The target is the UPF0250 protein GNH96_02860 from Methylococcus, or possibly one domain of it.

Target sequence: MSLDELLDFPCEFPIKVFGSAEGGFAASVEAAVRLAAPELEEVSVTVRASGGGRFVAVTVTITASSQAQIEAIYGRIGTLPGVLMVL

Starting nanobody (VHH), numbered sequentially rather than by an antibody scheme: QVQLAETGGGLVQPGGARTLSCAASESLLNLALVGWYRQAPGKPRELVAEIRRNGRIVYGDSLKGRFTISRDNAANTVNLQMNNLAPEDTALYYCNALGFEDDDLIQYWGQGTQVTVSS

All structures and binding outcomes described here are computed predictions, and none comes from an experiment.

## Variant 1: Arg52Lys

Arg52Lys, in CDR2, ranks lower than the starting design, which remains the running best. The binder's arginine lies against target Leu84, close to the like charge of target Arg54. With lysine, no reliable binding pose emerges. Since the edit preserves charge, the loss may reflect the reach or shape of arginine's guanidinium group.

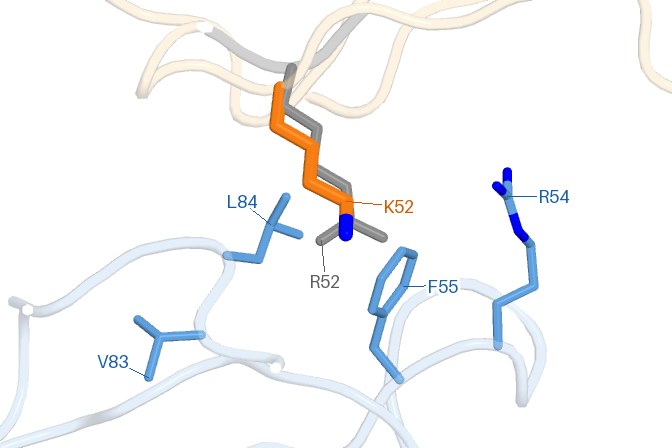
Arg52Lys is shown with the old side chain in gray, the new one in orange, and target Arg54, Phe55, Val83 and Leu84 in blue. Only one of the repeated predictions is pictured each time, with dashes for its possible hydrogen bonds; the discussion ignores those that don't recur across predictions.

## Variant 2: Gln107Glu

The CDR3 edit Gln107Glu is predicted to be tolerated, ranking about level with the running best, and is not kept. Glutamine only grazes target Gly51 and Gly52, whereas glutamate forms a salt bridge with target Arg54. That arginine already pairs with binder Glu50, so another acidic partner may add little.

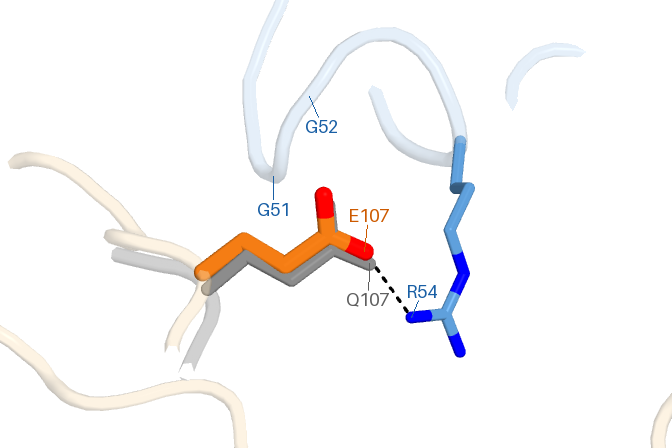
Gln107Glu is shown beside target Gly51, Gly52 and Arg54.

## Variant 3: Arg56Phe/Leu105Arg

Arg56Phe/Leu105Arg is computed to be unfavorable and is dropped. Binder Arg56, in CDR2, has no consistent target contact. Leu105, in CDR3, rests against target Phe18 and Phe55 while its backbone hydrogen-bonds to target Ser50 and Gly51. The variant cannot be placed with confidence. A charge forced against the aromatic rings is a plausible cause, although neither edit is tested alone.

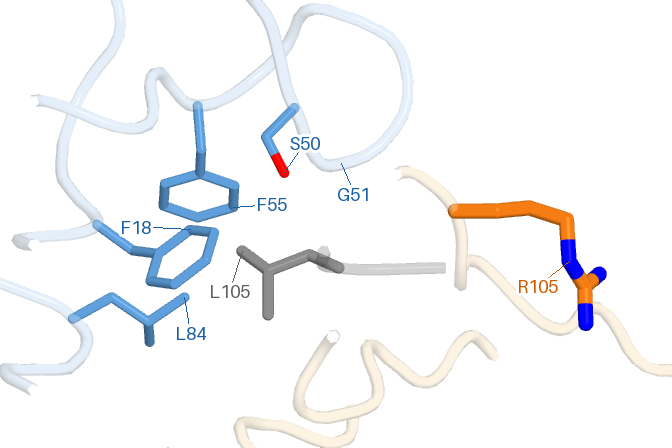
Leu105Arg is laid onto the earlier design's pose, near target Phe18, Ser50, Gly51, Phe55 and Leu84.

## Variant 4: Arg53Ser/Asp104Ile

Arg53Ser/Asp104Ile ranks lower, leaving the running best unchanged. Before the edits, CDR2 Arg53 contacts target Met85, and CDR3 Asp104 forms a salt bridge with target Arg48 and a hydrogen bond to target Ser50. Afterward the pose is uncertain. Serine offers less packing surface and isoleucine cannot make either polar interaction, so both edits could contribute.

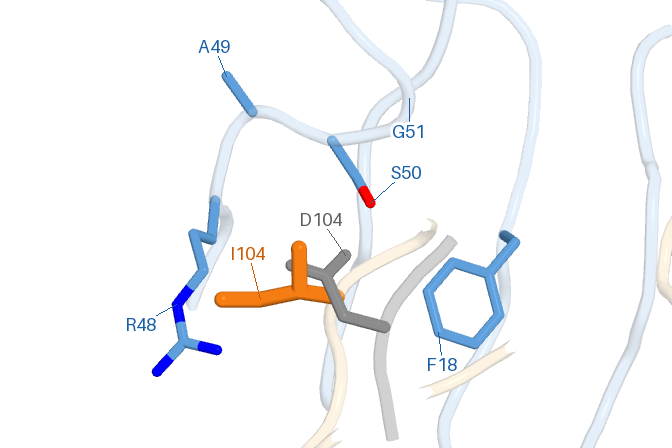
Asp104Ile appears with target Phe18, Arg48, Ala49, Ser50 and Gly51.

## Variant 5: Phe100Leu

Phe100Leu, in CDR3, ranks higher and becomes the running best. Phenylalanine sits against target Phe18 and Met85, while leucine keeps Phe18 and meets target Leu87 instead of Met85. Binder Leu105 loses its contact with target Phe55. A smaller, more adaptable side chain may fit these hydrophobic strand residues better than a rigid ring.

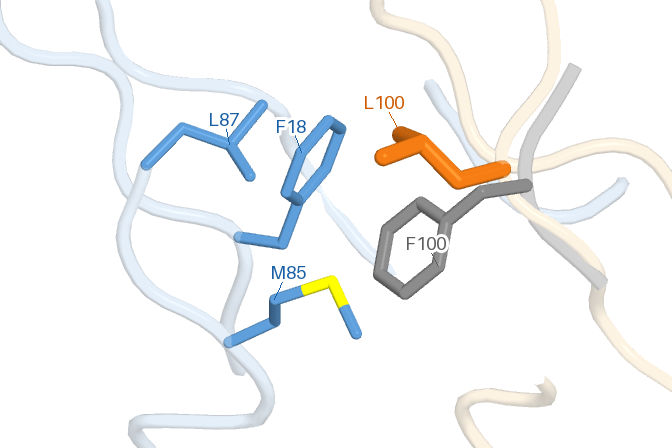
Phe100Leu is shown against target Phe18, Met85 and Leu87.

## Variant 6: Arg52Lys

On the design carrying Leu100, Arg52Lys is predicted to be severely damaging and is discarded. Here the binder's arginine touches target Phe55 as well as Leu84, while still lying near target Arg54. The lysine variant has no dependable pose, suggesting that positive charge alone does not replace arginine's packing.

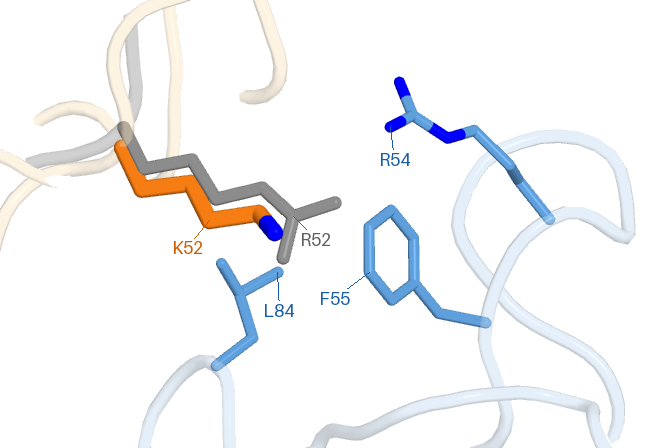
Arg52Lys is drawn with target Arg54, Phe55 and Leu84.

## Variant 7: Arg53Ile

Arg53Ile is computed to be favorable and is carried forward with Phe100Leu. At this CDR2 position, arginine packs against target Met85, whereas isoleucine only brushes target Leu84 and Met85. Added contact therefore does not explain the gain. One possibility is that a compact, uncharged residue better suits these nonpolar neighbors.

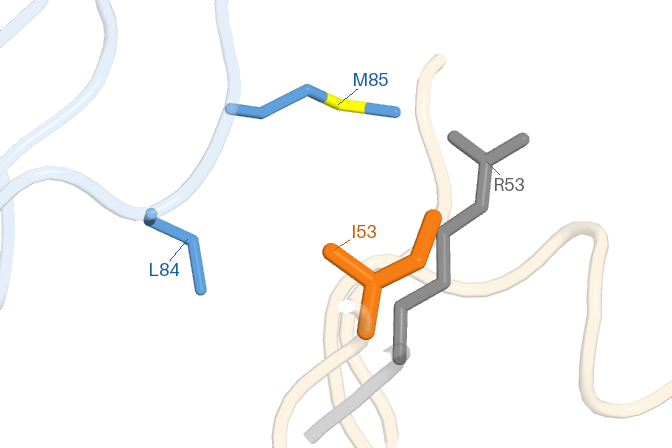
Arg53Ile is shown next to target Leu84 and Met85.

## Variant 8: Arg52Lys

With Ile53 and Leu100 in the binder, Arg52Lys ranks far lower and is not adopted. Lysine retains the contact with target Leu84 and no longer sits close to target Arg54, but it gives up arginine's contact with target Phe55. In this setting, the lost packing appears to outweigh any relief of charge repulsion.

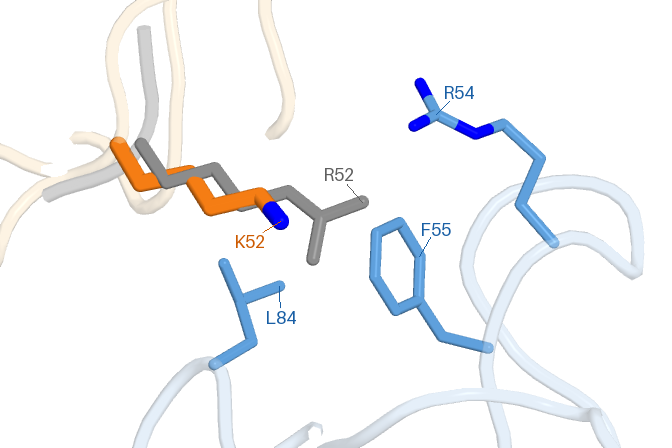
Target Arg54, Phe55 and Leu84 are shown around the binder's Arg52Lys edit.

## Variant 9: Ile53Phe

Ile53Phe is computed to be strongly unfavorable, so isoleucine stays. The ring replaces light contact with packing along target Val83, Leu84, Met85 and Val86. Elsewhere, binder Ala32 reaches target Met85, binder Asn54 hydrogen-bonds to the backbone of target Gly78, and binder Asp103 forms a salt bridge with target Arg48.

However, target Arg54 loses its hydrogen bond with binder Tyr37 and its salt bridge with binder Glu50, and target Phe55 loses binder Leu33. The bulky ring may shift the nanobody away from interactions that matter more than those it gains.

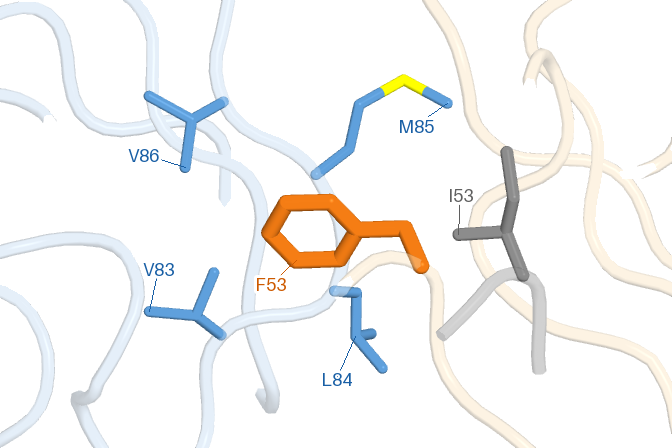
Ile53Phe is shown alongside target Val83, Leu84, Met85 and Val86.

## Variant 10: Leu105Phe

The CDR3 edit Leu105Phe ranks far below the running best and is set aside. Leucine contacts target Phe18, and its backbone hydrogen-bonds to target Ser50 and Gly51. Phenylalanine yields no trustworthy pose. Its ring may be too large to fit while the backbone holds that arrangement.

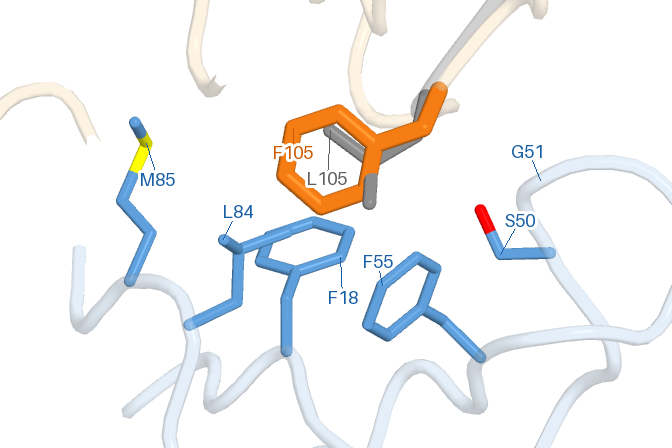
Leu105Phe appears among target Phe18, Ser50, Gly51, Phe55, Leu84 and Met85.

## Variant 11: Leu105Met

Leu105Met is predicted to be highly damaging, and leucine is retained. Methionine preserves the contact with target Phe18 and the backbone hydrogen bonds to target Ser50 and Gly51, and it also reaches target Met85. These contacts do not account for the drop. Together with the phenylalanine result, it suggests that leucine's branched shape matters beyond simple hydrophobicity.

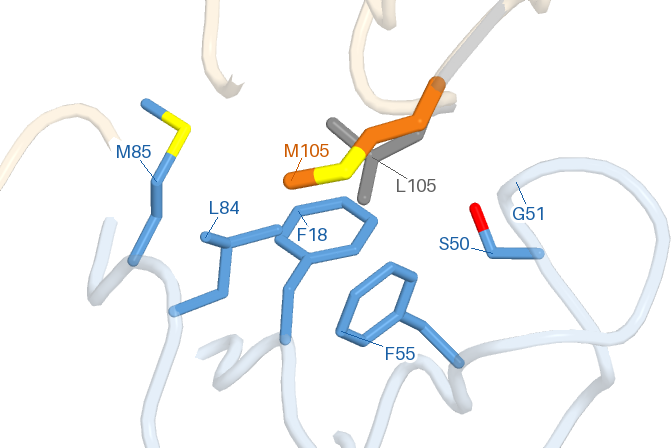
Leu105Met is drawn with target Phe18, Ser50, Gly51, Phe55, Leu84 and Met85.

## Variant 12: Leu28Val/Leu98Tyr

Leu28Val/Leu98Tyr is predicted to be advantageous, and both edits enter the running best. CDR1 position 28 makes no persistent target contact with either side chain. In CDR3, Tyr98 keeps leucine's contacts with target Gly51 and Phe55 and adds target Arg54, whose flat guanidinium group is a good partner for an aromatic ring.

Binder Ala32 and Ile53 now pack against target Met85, and binder Arg56 hydrogen-bonds to the backbone of target Leu80. In exchange, binder Tyr37 loses its hydrogen bond to target Arg54, and binder Arg52 and Asp104 stop packing against target Phe55 and Arg48, respectively. The gain cannot be assigned to either edit alone.

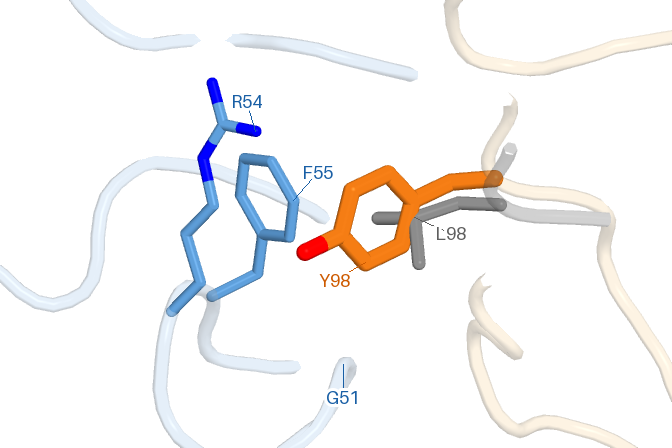
Leu98Tyr is shown with target Gly51, Arg54 and Phe55.

## Variant 13: Arg52Lys

On the design that now includes Val28 and Tyr98, Arg52Lys ranks about the same, and arginine is kept. Both side chains touch target Leu84. Lysine avoids the like charge of target Arg54, but binder Leu33 loses contact with target Phe55.

Binder Arg52 no longer touches that phenylalanine in the running best, so there may be less to lose than in variants 6 and 8. This is only a partial explanation, because the contact is also absent from the starting design, where lysine ranks lower.

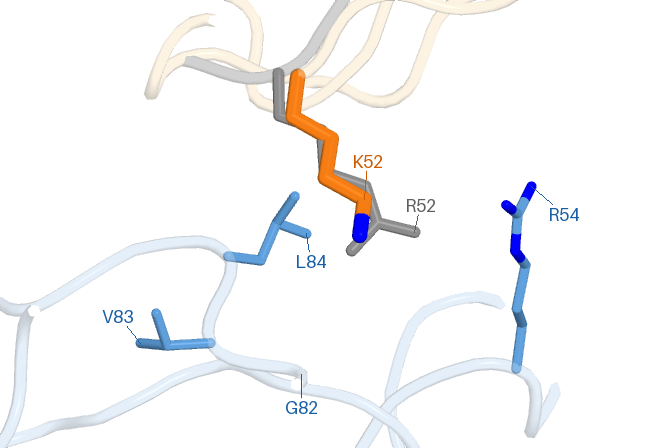
Arg52Lys appears beside target Arg54, Gly82, Val83 and Leu84.

## Variant 14: Ile53Arg/Tyr98Val

Ile53Arg/Tyr98Val ranks lower, and neither edit is retained. Arginine only skims target Met85, where isoleucine packs, and valine keeps target Phe55 but loses Gly51 and Arg54. Binder Arg56 also loses its hydrogen bond to the backbone of target Leu80.

New hydrogen bonds from binder Tyr37 and Asn96 to target Arg54 do not compensate, nor does contact between binder Leu100 and target Met85. Reduced packing at either edited position could be responsible.

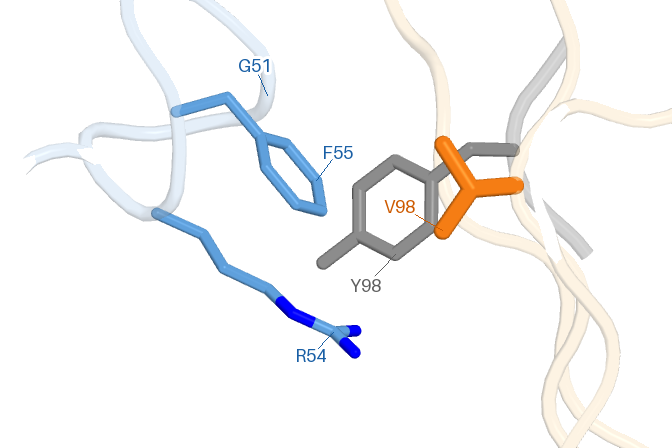
Tyr98Val is drawn next to target Gly51, Arg54 and Phe55.

## Variant 15: Ala32Glu/Asp103Glu

Ala32Glu/Asp103Glu is computed to be very unfavorable and is rejected. CDR1 Ala32 sits against target Leu84 and Met85. CDR3 Asp103 forms a salt bridge with target Lys16 and a backbone hydrogen bond to target Arg48. No convincing pose is found for the variant. Glutamate may bury a charge at position 32 or distort the polar geometry at position 103, and the paired edits leave this unresolved.

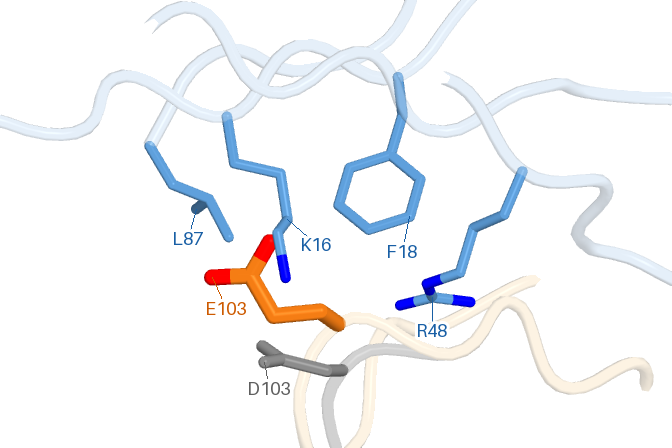
Asp103Glu is overlaid on the earlier design's pose, with target Lys16, Phe18, Arg48 and Leu87.

## Variant 16: Val58Thr

Val58Thr, in CDR2, ranks higher and joins the running best. Neither valine nor the similarly shaped but more polar threonine makes lasting contact with the target. Elsewhere, binder Leu105 gains contact with target Leu84, and binder Arg52 is no longer close to target Arg54. The benefit is probably indirect, perhaps through a small change in how the loops sit.

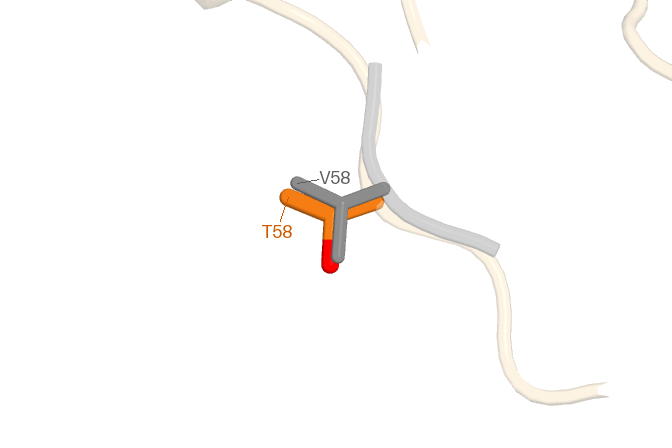
Val58Thr is shown with no target residue close enough to be drawn.

## Variant 17: Arg56Lys/Leu100Trp

Arg56Lys/Leu100Trp is predicted to be severely damaging, so the running best stands. Binder Arg56 hydrogen-bonds to the target backbone at Thr79, Leu80 and Pro81, whereas lysine makes no stable contact. Tryptophan keeps leucine's contact with target Phe18 and adds Met85, but binder Ala32 loses that methionine and binder Leu105 loses target Leu84. Lost hydrogen bonds, crowding by the large ring, or both may explain the result.

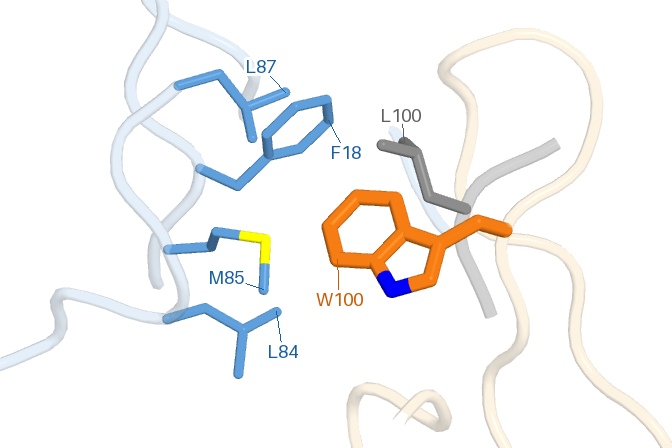
Leu100Trp is shown among target Phe18, Leu84, Met85 and Leu87.

## Variant 18: Leu100Phe

Leu100Phe, which restores the starting residue, ranks far lower and is not kept. Phenylalanine maintains the contact with target Phe18 and adds Leu87. Binder Arg56 gains packing against target Pro81, while binder Arg52 again approaches the like charge of target Arg54. As in variant 5, leucine is preferred, which suggests that fit at this position matters more than added contact.

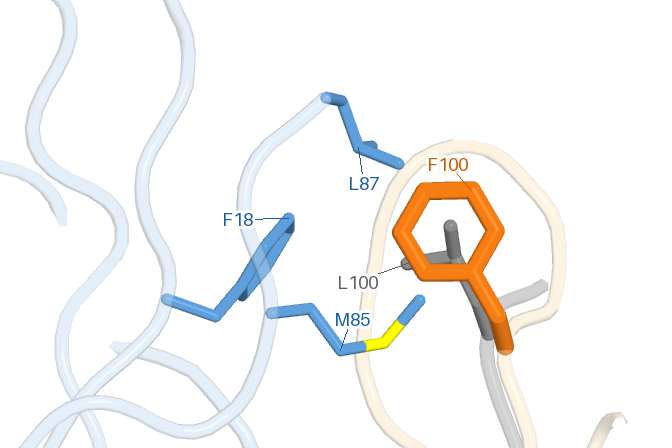
Leu100Phe is drawn against target Phe18, Met85 and Leu87.

## The final design

The overall best is variant 16, which carries Leu28Val/Arg53Ile/Val58Thr/Leu98Tyr/Phe100Leu. It ranks far higher than the starting design, and its interface is predicted with confidence.

Final sequence: QVQLAETGGGLVQPGGARTLSCAASESVLNLALVGWYRQAPGKPRELVAEIRINGRITYGDSLKGRFTISRDNAANTVNLQMNNLAPEDTALYYCNAYGLEDDDLIQYWGQGTQVTVSS

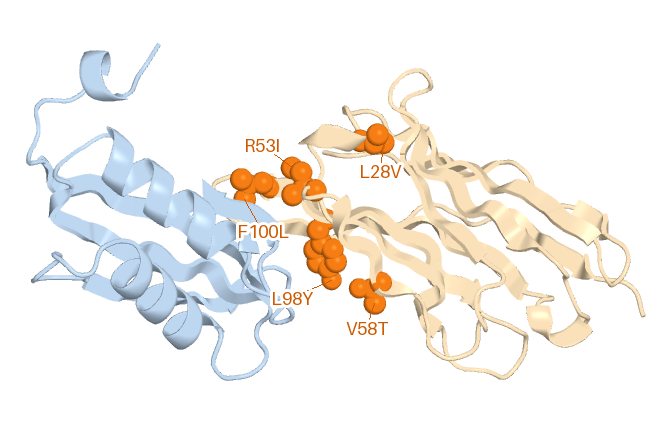
The whole final complex is shown with the target in pale blue, the binder in pale orange, and the side chains that differ from the start as orange spheres.

## What the target wants from a binder

The predictions favor modest aliphatic side chains against the hydrophobic surface formed by target Phe18, Phe55, Leu84 and Met85. Binder Ala32, Leu33, Ile53, Leu100 and Leu105 cover this surface. An aromatic residue is accommodated at binder position 98, where tyrosine meets target Gly51, Arg54 and Phe55, although its benefit is seen only together with Leu28Val.

Around this core, the favored design pairs binder Glu50 with target Arg54, and binder Asp103 with target Lys16 and Arg48. Binder Asp104 hydrogen-bonds to target Ser50, and the backbone of binder Leu105 to target Ser50 and Gly51. Binder Arg52 and Arg56 donate hydrogen bonds to the target backbone between Thr79 and Val83. Away from direct contact, threonine is favored over valine at binder position 58.

The predictions disfavor phenylalanine at binder positions 53, 100 and 105, and methionine at 105, even where these add contacts. Lysine at position 52 is at best tolerated. Paired edits also caution, less conclusively, against a charge at binder position 32 or 105 and against replacing binder Arg56, Asp103 or Asp104.